User: What is the target, and where does the binder sit?

Reply: It is CGI121, a subunit of the EKC/KEOPS complex from Palpitomonas bilix. The site is a mostly helical surface that includes its C-terminal end.

User: The target sequence is: MDTKFEFENFPKYTAMVALFNRVENCSELKEALRNGTLDVALIDPTLVGGSFHVHCAINKAIAAMSSGTMKTRSGHAEVLYALSGSRSIKEAFDRFGARNDSPALLAVLLSTSCSSWSDVLSLVRGDTVPLDHIGALRSKEQILEFFKICSREVAADGNIENAIVSRIACRDV

The starting 69-residue minibinder is: MPGLTKEEKEAFKEAMKKVKEEMEPEDDQELNILALRYFSKVIPLKKVPFRILKFAKEIFKEIKEEVNQ

Here is the predicted structure of the unmutated complex.
């Protein structure tokens, strides 16, 4: 259910990732983020392409942390920024951040956080589901629109996660 | 190119060449995105090339310099 991500080029860093469905308390969780009692990335999975997308976004956020080039105020905010492939931080938070009424939730906890993984798991009221369940929770139509994935690109290989990850990798080139 | 084998570097250069010649990208951003997608077909999807994600900026800079020489 929950998954530990490791990063070949950043061996000091790990991340814990879990996917929840039938979430009942996103508004309570967002308040905990706002008031500083919880430090975790809480992501609405609608625009998330899959576990590869998530892994690559965390890797990019860690690279920014390690090199002192973050554009956001925290590693978890940087994960949201990286997920979007956008140069607009506001757009990243608006489109990938959990909403008060989100029925599904992807949680990402960096090893640098002061919050514990057990605290994150105990606070979420919902069902932990396998990470590959992202495919059932995402909207392919909204992903294609948001990332501006064009028809010739889809015709080339049809791999939506590759299209997303290419945008993440090239954002700051 | 940091973190890439000789074979991987040549595959990436060939991907850039193919995209420039065959797909007529509208700008550098589209060129870079399409080239990386072509290159990623050479690297198995089950193996995430974290070095490429870390070094994307340097990889594209090096290729641009070779083209401009």

How are designs judged?

Reply: Each is compared with the template, the best design so far. All structures and binding outcomes are computed rather than measured.

User: Binder E30 forms a salt bridge with target R152, and F50 rests against target H55 and N59. After E30W and F50K, does the binder bind more or less avidly?

Reply: Less avidly, the prediction says. No reliable pose emerges. Losing either the salt bridge or the aromatic packing could be responsible.

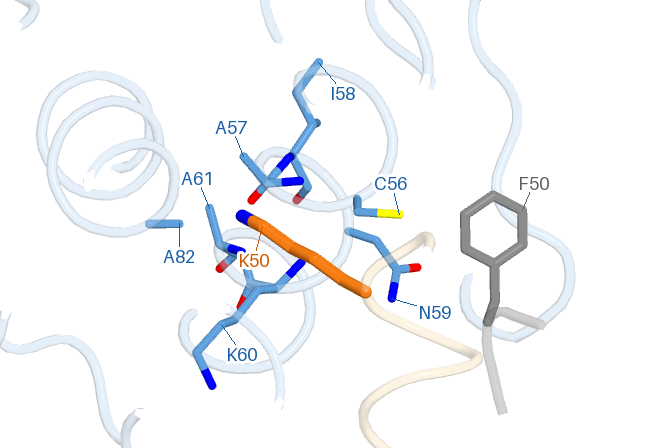
F50K overlaid on the earlier pose near target C56, N59 and K60, with the old side chain gray, the new one orange and target residues blue. Each close-up shows one of several predicted models, with close polar atoms joined by dashes; the description keeps to bonds found in a majority of the models.

User: R37 forms salt bridges with target E153 and D157, while K41 touches target A156 and D157. Do R37T and K41M push affinity up or down?

Reply: Far up, as modelled, making this the template. T37 hydrogen-bonds to target E153 and S166, and M41 lies against A156 and D157. A short polar residue may fit better than arginine, though neither mutation is tested alone.

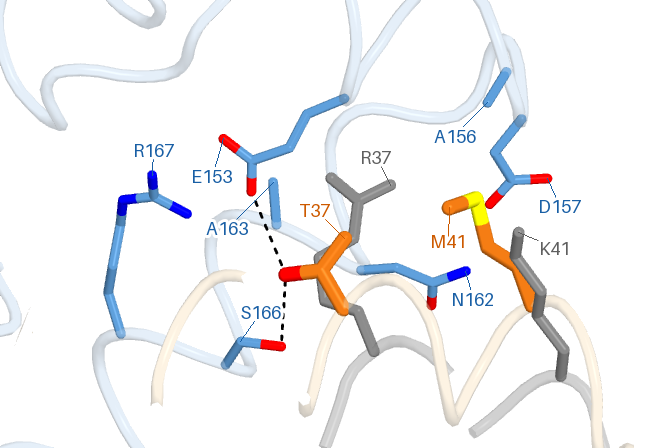
R37T and K41M beside target E153, A156, D157 and S166.

User: R51 has a salt bridge to target E8. In which direction does R51K push binding?

Reply: Predicted binding stays put, and so does the template. K51 makes no lasting contact, suggesting that the bridge is dispensable.

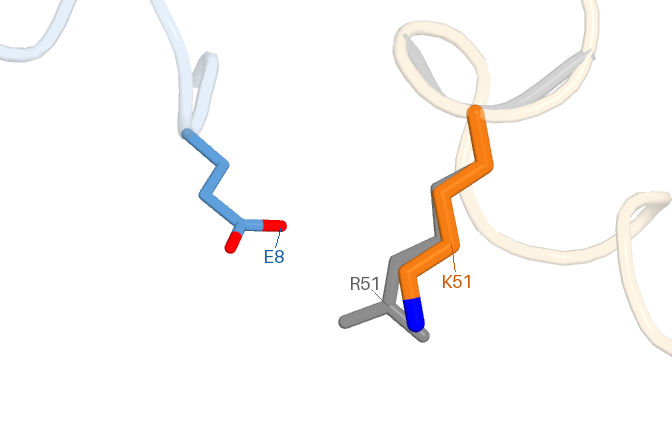
R51K beside target E8.

User: E22 has a backbone hydrogen bond to target R152, and R51 pairs with target E8. After E22D and R51L, is binding tighter or weaker?

Reply: Much weaker, by prediction. D22 keeps the bond, L51 has no stable partner, and M41 leaves target A156 and D157, while a few contacts form elsewhere. These shifts don't clearly explain so large a drop.

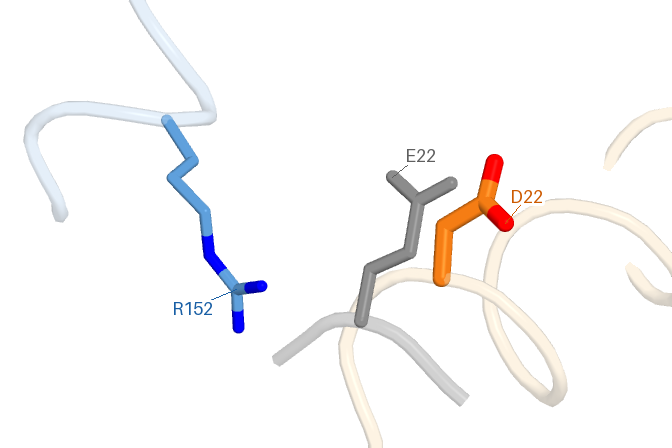
E22D beside target R152.

User: L36 sits against target S166. Does L36E raise or lower affinity?

Reply: It sharply lowers predicted affinity, leaving no dependable pose. Burying a charge in place of leucine is probably costly.

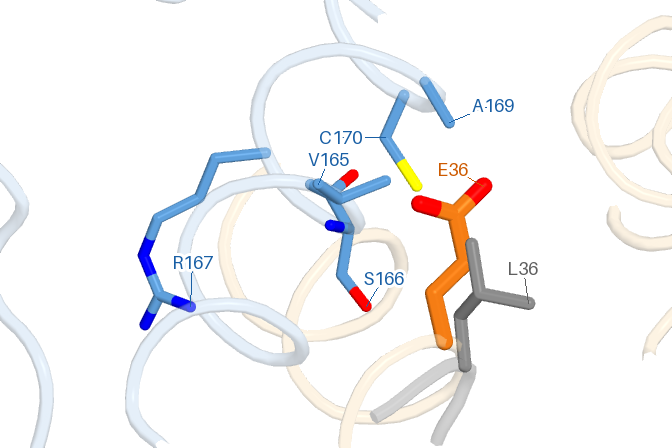
L36E overlaid on the earlier pose near target S166 and A169.

User: Q29 hydrogen-bonds to the backbone of target C170, and L53 touches target N59, K60 and A169. Which way do Q29W and L53W move binding?

Reply: Steeply downward in the prediction, with no convincing placement of the binder. Tryptophan may be too bulky at 53, though either mutation could be responsible.

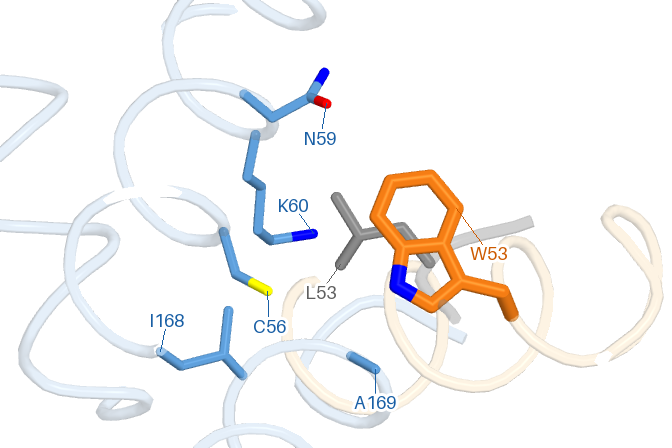
L53W overlaid on the earlier pose near target N59, K60 and A169.

User: E22 bonds through its backbone to target R152, and I33 lies against target R167 and C170. After E22Q and I33R, does the binder hold more or less avidly?

Reply: Far less avidly, as computed, and the pose is uncertain. Glutamine could preserve a backbone bond, so I suspect the long, charged arginine replacing a hydrophobic contact.

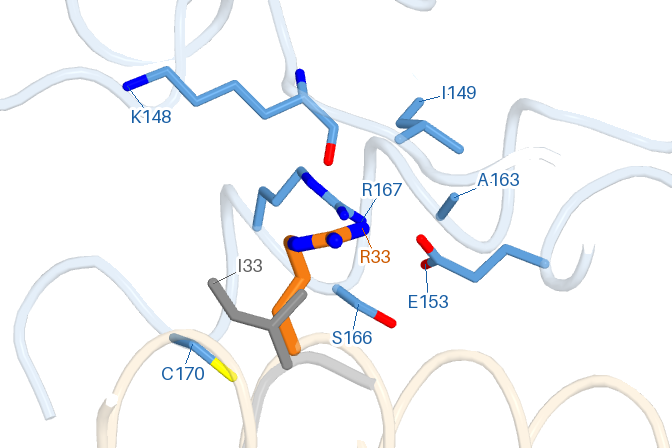
I33R overlaid on the earlier pose near target R167 and C170.

User: P49 touches target F52, H55, C56 and N59. Does P49I send affinity up or down?

Reply: Predicted affinity goes far up, and this becomes the template. I49 nestles against target F52, C56 and V165, while binder L45 gains contacts with F52 and N162. Isoleucine likely fills this hydrophobic patch better, and removing proline may also help the helix.

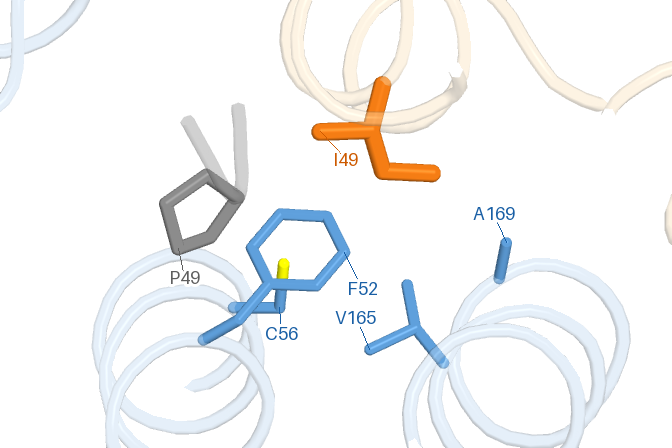
P49I near target F52, C56 and V165, with the old binder overlaid on the new pose.

User: Q29 bonds to the backbone of target C170, while N68 has no lasting contact. Where do Q29H and N68D take binding?

Reply: Nowhere much in the model, so the template stands. H29 leans on C170 and D68 stays free, suggesting that the hydrogen bond matters little.

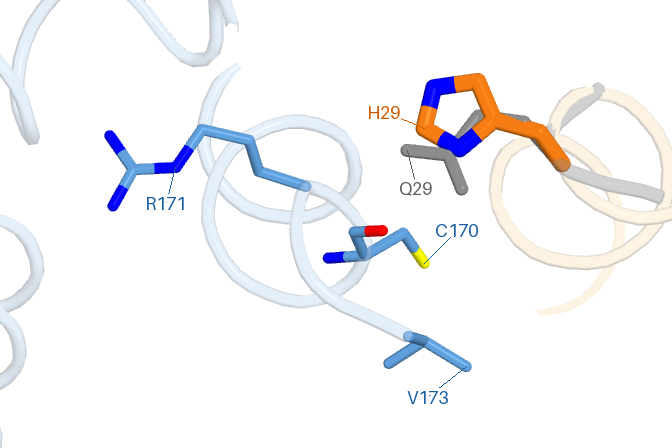
Q29H beside target C170, R171 and V173.

User: L36 contacts target S166, and A56 grazes target A169 and V173. After L36W and A56V, is binding stronger or weaker?

Reply: Much weaker, as predicted. The binder adopts a different pose, with W36 brushing target A63 and S67, and V56 against target C170. The added bulk may prevent the earlier fit.

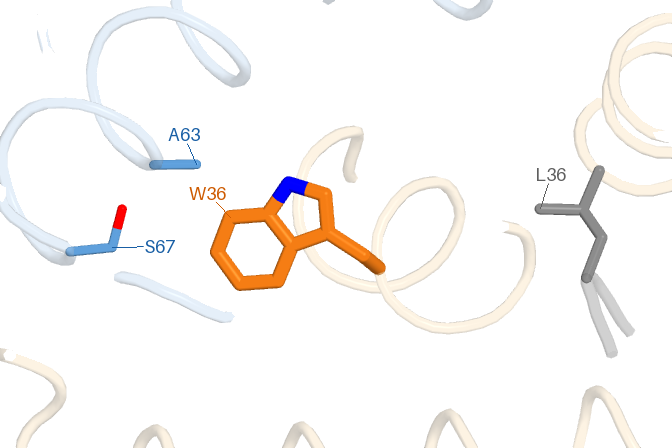
L36W near target A63 and S67, with the old binder overlaid on the new pose.

User: L36 rests on target S166, and Y38 only skims target R152. Do L36F and Y38K push affinity up or down?

Reply: Down, by computation. F36 touches target S166 and A169, while K38 finds no steady partner. The ring may crowd the interface, or lysine may be unwelcome near the positive R152.

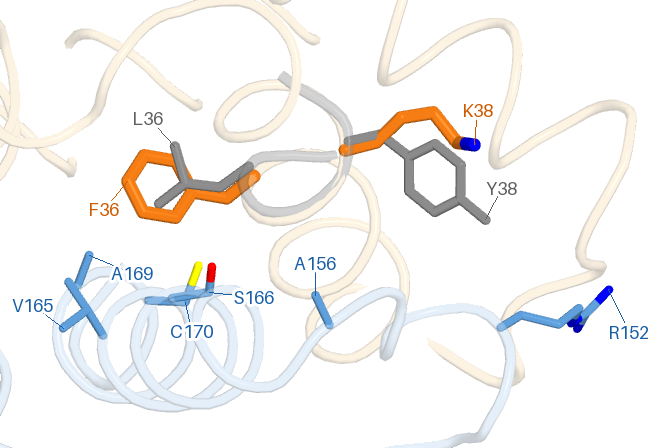
L36F and Y38K with target R152, S166 and A169.

User: Y38 brushes target R152, and L45 sits against target F52, N162 and V165. In which direction do Y38M and L45S push binding?

Reply: Far downward, as modelled, with no trustworthy pose. Small, polar serine probably leaves the hydrophobic patch poorly covered, though Y38M may contribute.

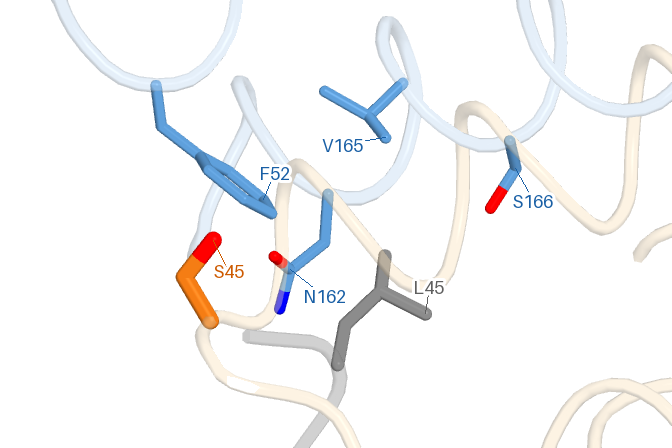
L45S overlaid on the earlier pose near target F52, N162 and V165.

User: M41 touches target A156, and L53 touches target C56, N59 and A169. After M41K and L53M, does the binder bind more or less avidly?

Reply: More avidly in the prediction, giving a new template. K41 hydrogen-bonds to the backbone of target R152 and E153, and binder Y38 to that of R152. M53 meets target C56, K60 and A169. Lysine's pairing with carbonyls, methionine's flexibility or both may help.

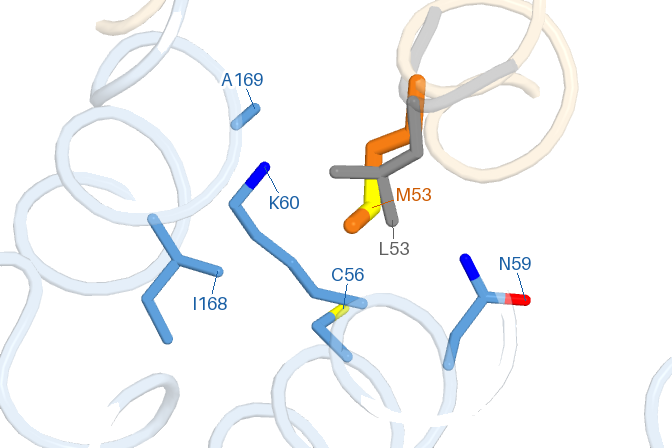
L53M beside target C56, K60 and A169.

User: L36 contacts target S166, while F50 lies against target E8, H55, C56 and N59. Do L36Q and F50I raise or lower affinity?

Reply: They greatly lower computed affinity. Q36 hydrogen-bonds to S166, but binder T37 loses its bonds there, and I50 retains only N59. Both the disturbed bonding and the reduced packing are plausible causes.

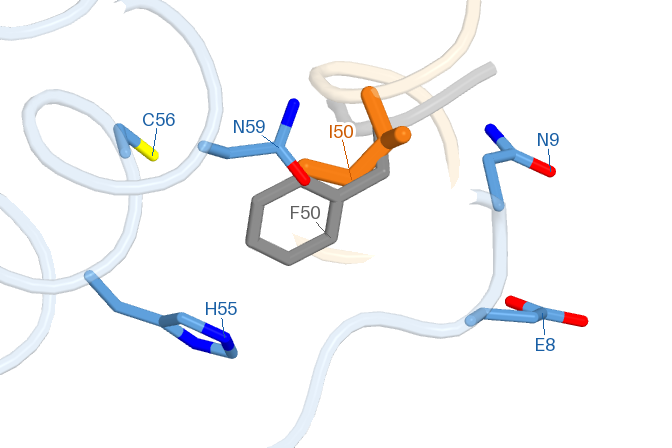
F50I beside target E8, H55, C56 and N59.

User: Y38 bonds to the backbone of target R152, and K57 touches target V173. Which way do Y38W and K57L move binding?

Reply: Neither way, by prediction, so neither is kept. W38 rests against target R152 and E153, perhaps offsetting the lost bond, and L57 still reaches V173.

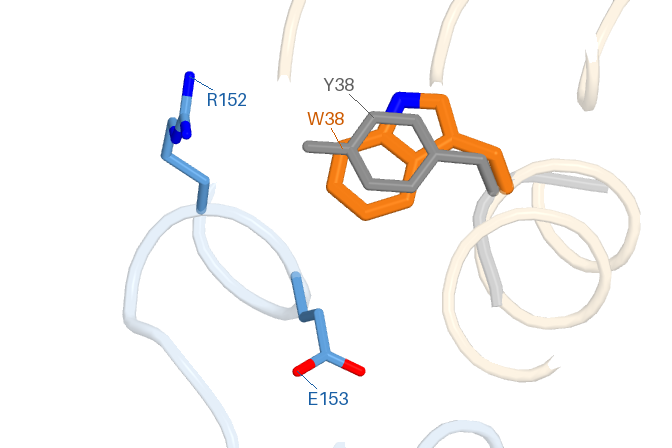
Y38W beside target R152 and E153.

User: N32 touches target C170. After N32E, is binding tighter or weaker?

Reply: Modelled binding looks unchanged, and the template stays. E32 touches target V173 instead, suggesting an adaptable edge of the interface.

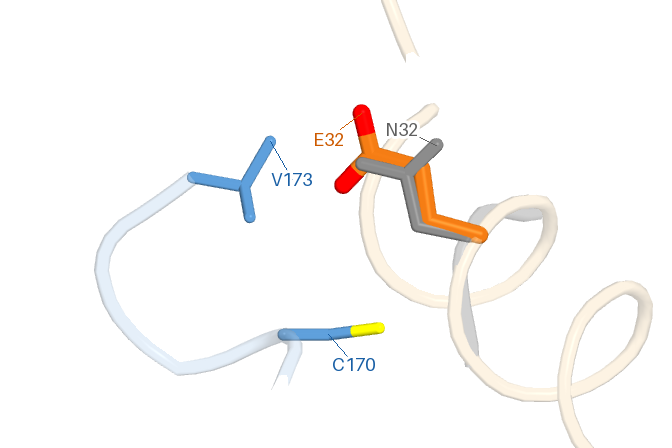
N32E beside target C170 and V173.

User: Q29 grazes target R87, C170, R171 and V173, while K41 bonds to the backbone of target R152 and E153. Do Q29A and K41R push affinity up or down?

Reply: Neither, as computed, so the template holds. A29 has no stable contact, and R41 makes the same bonds as lysine, which probably makes it an adequate substitute.

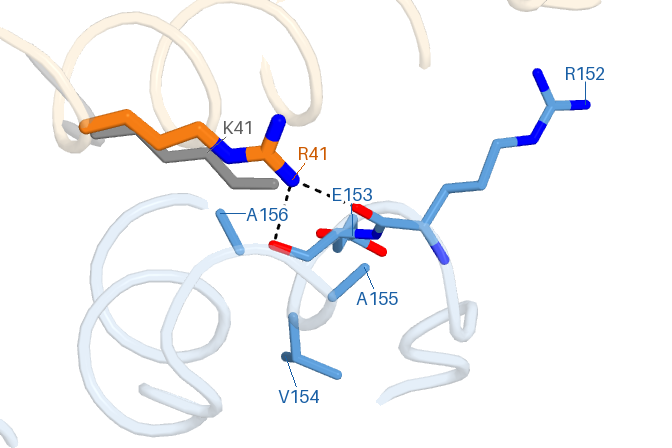
K41R beside target R152, E153 and A156.

User: E22 and Y38 both hydrogen-bond to target R152. In which direction do E22D and Y38L push binding?

Reply: Expected binding stays about level, and neither is carried forward. D22 keeps the backbone bond while L38 loses contact, so tyrosine's bond seems optional.

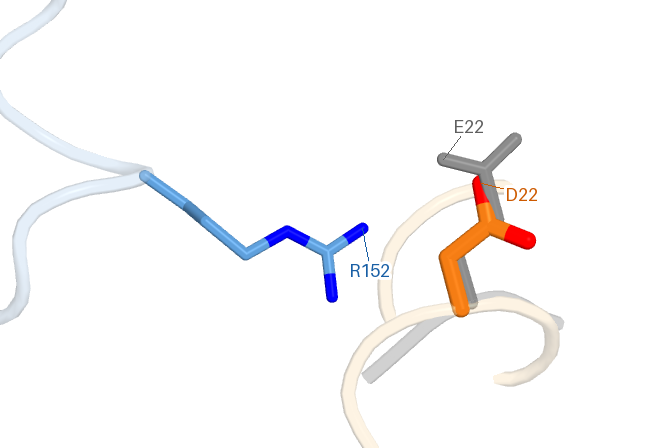
E22D beside target R152.

User: Which design is best overall?

Reply: The one carrying R37T, P49I and L53M, with position 41 back to lysine. It has a confidently modelled interface and is predicted to bind far better than the start.

Its sequence is: MPGLTKEEKEAFKEAMKKVKEEMEPEDDQELNILALTYFSKVIPLKKVIFRIMKFAKEIFKEIKEEVNQ

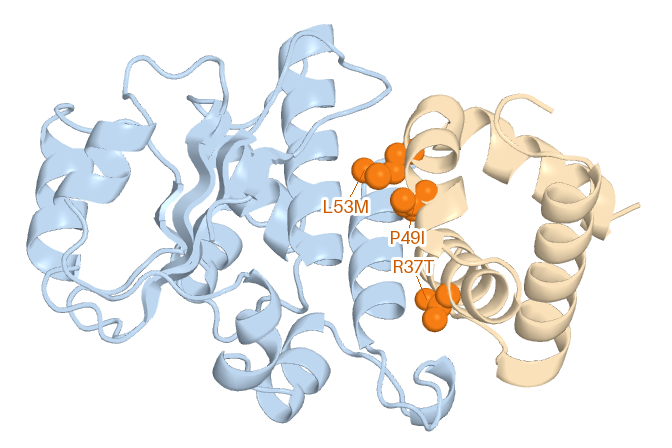
The final complex, with the target pale blue, the binder pale orange and the side chains changed by R37T, P49I and L53M as orange spheres.

User: What does this target want from a binder?

Reply: The predictions favor a hydrophobic face on the binder's third helix: L45 and I49 over target F52 and V165, aromatic F50 against H55 and N59, and flexible M53 between C56 and A169. Only P49I shows its benefit in isolation.

On the second helix, they favor aliphatic I33 and L36 against target C170 and S166, small polar T37 bonding to target E153 and S166, and lysine or arginine at 41 reaching the target backbone. Binder positions 29, 32, 38 and 57 tolerate some variation.

They disfavor replacing L36, since every design that does so fares worse, including glutamate alone. Paired mutations also suggest avoiding charge at 33, serine at 45, loss of the ring at 50, leucine at 51 and tryptophan at 53.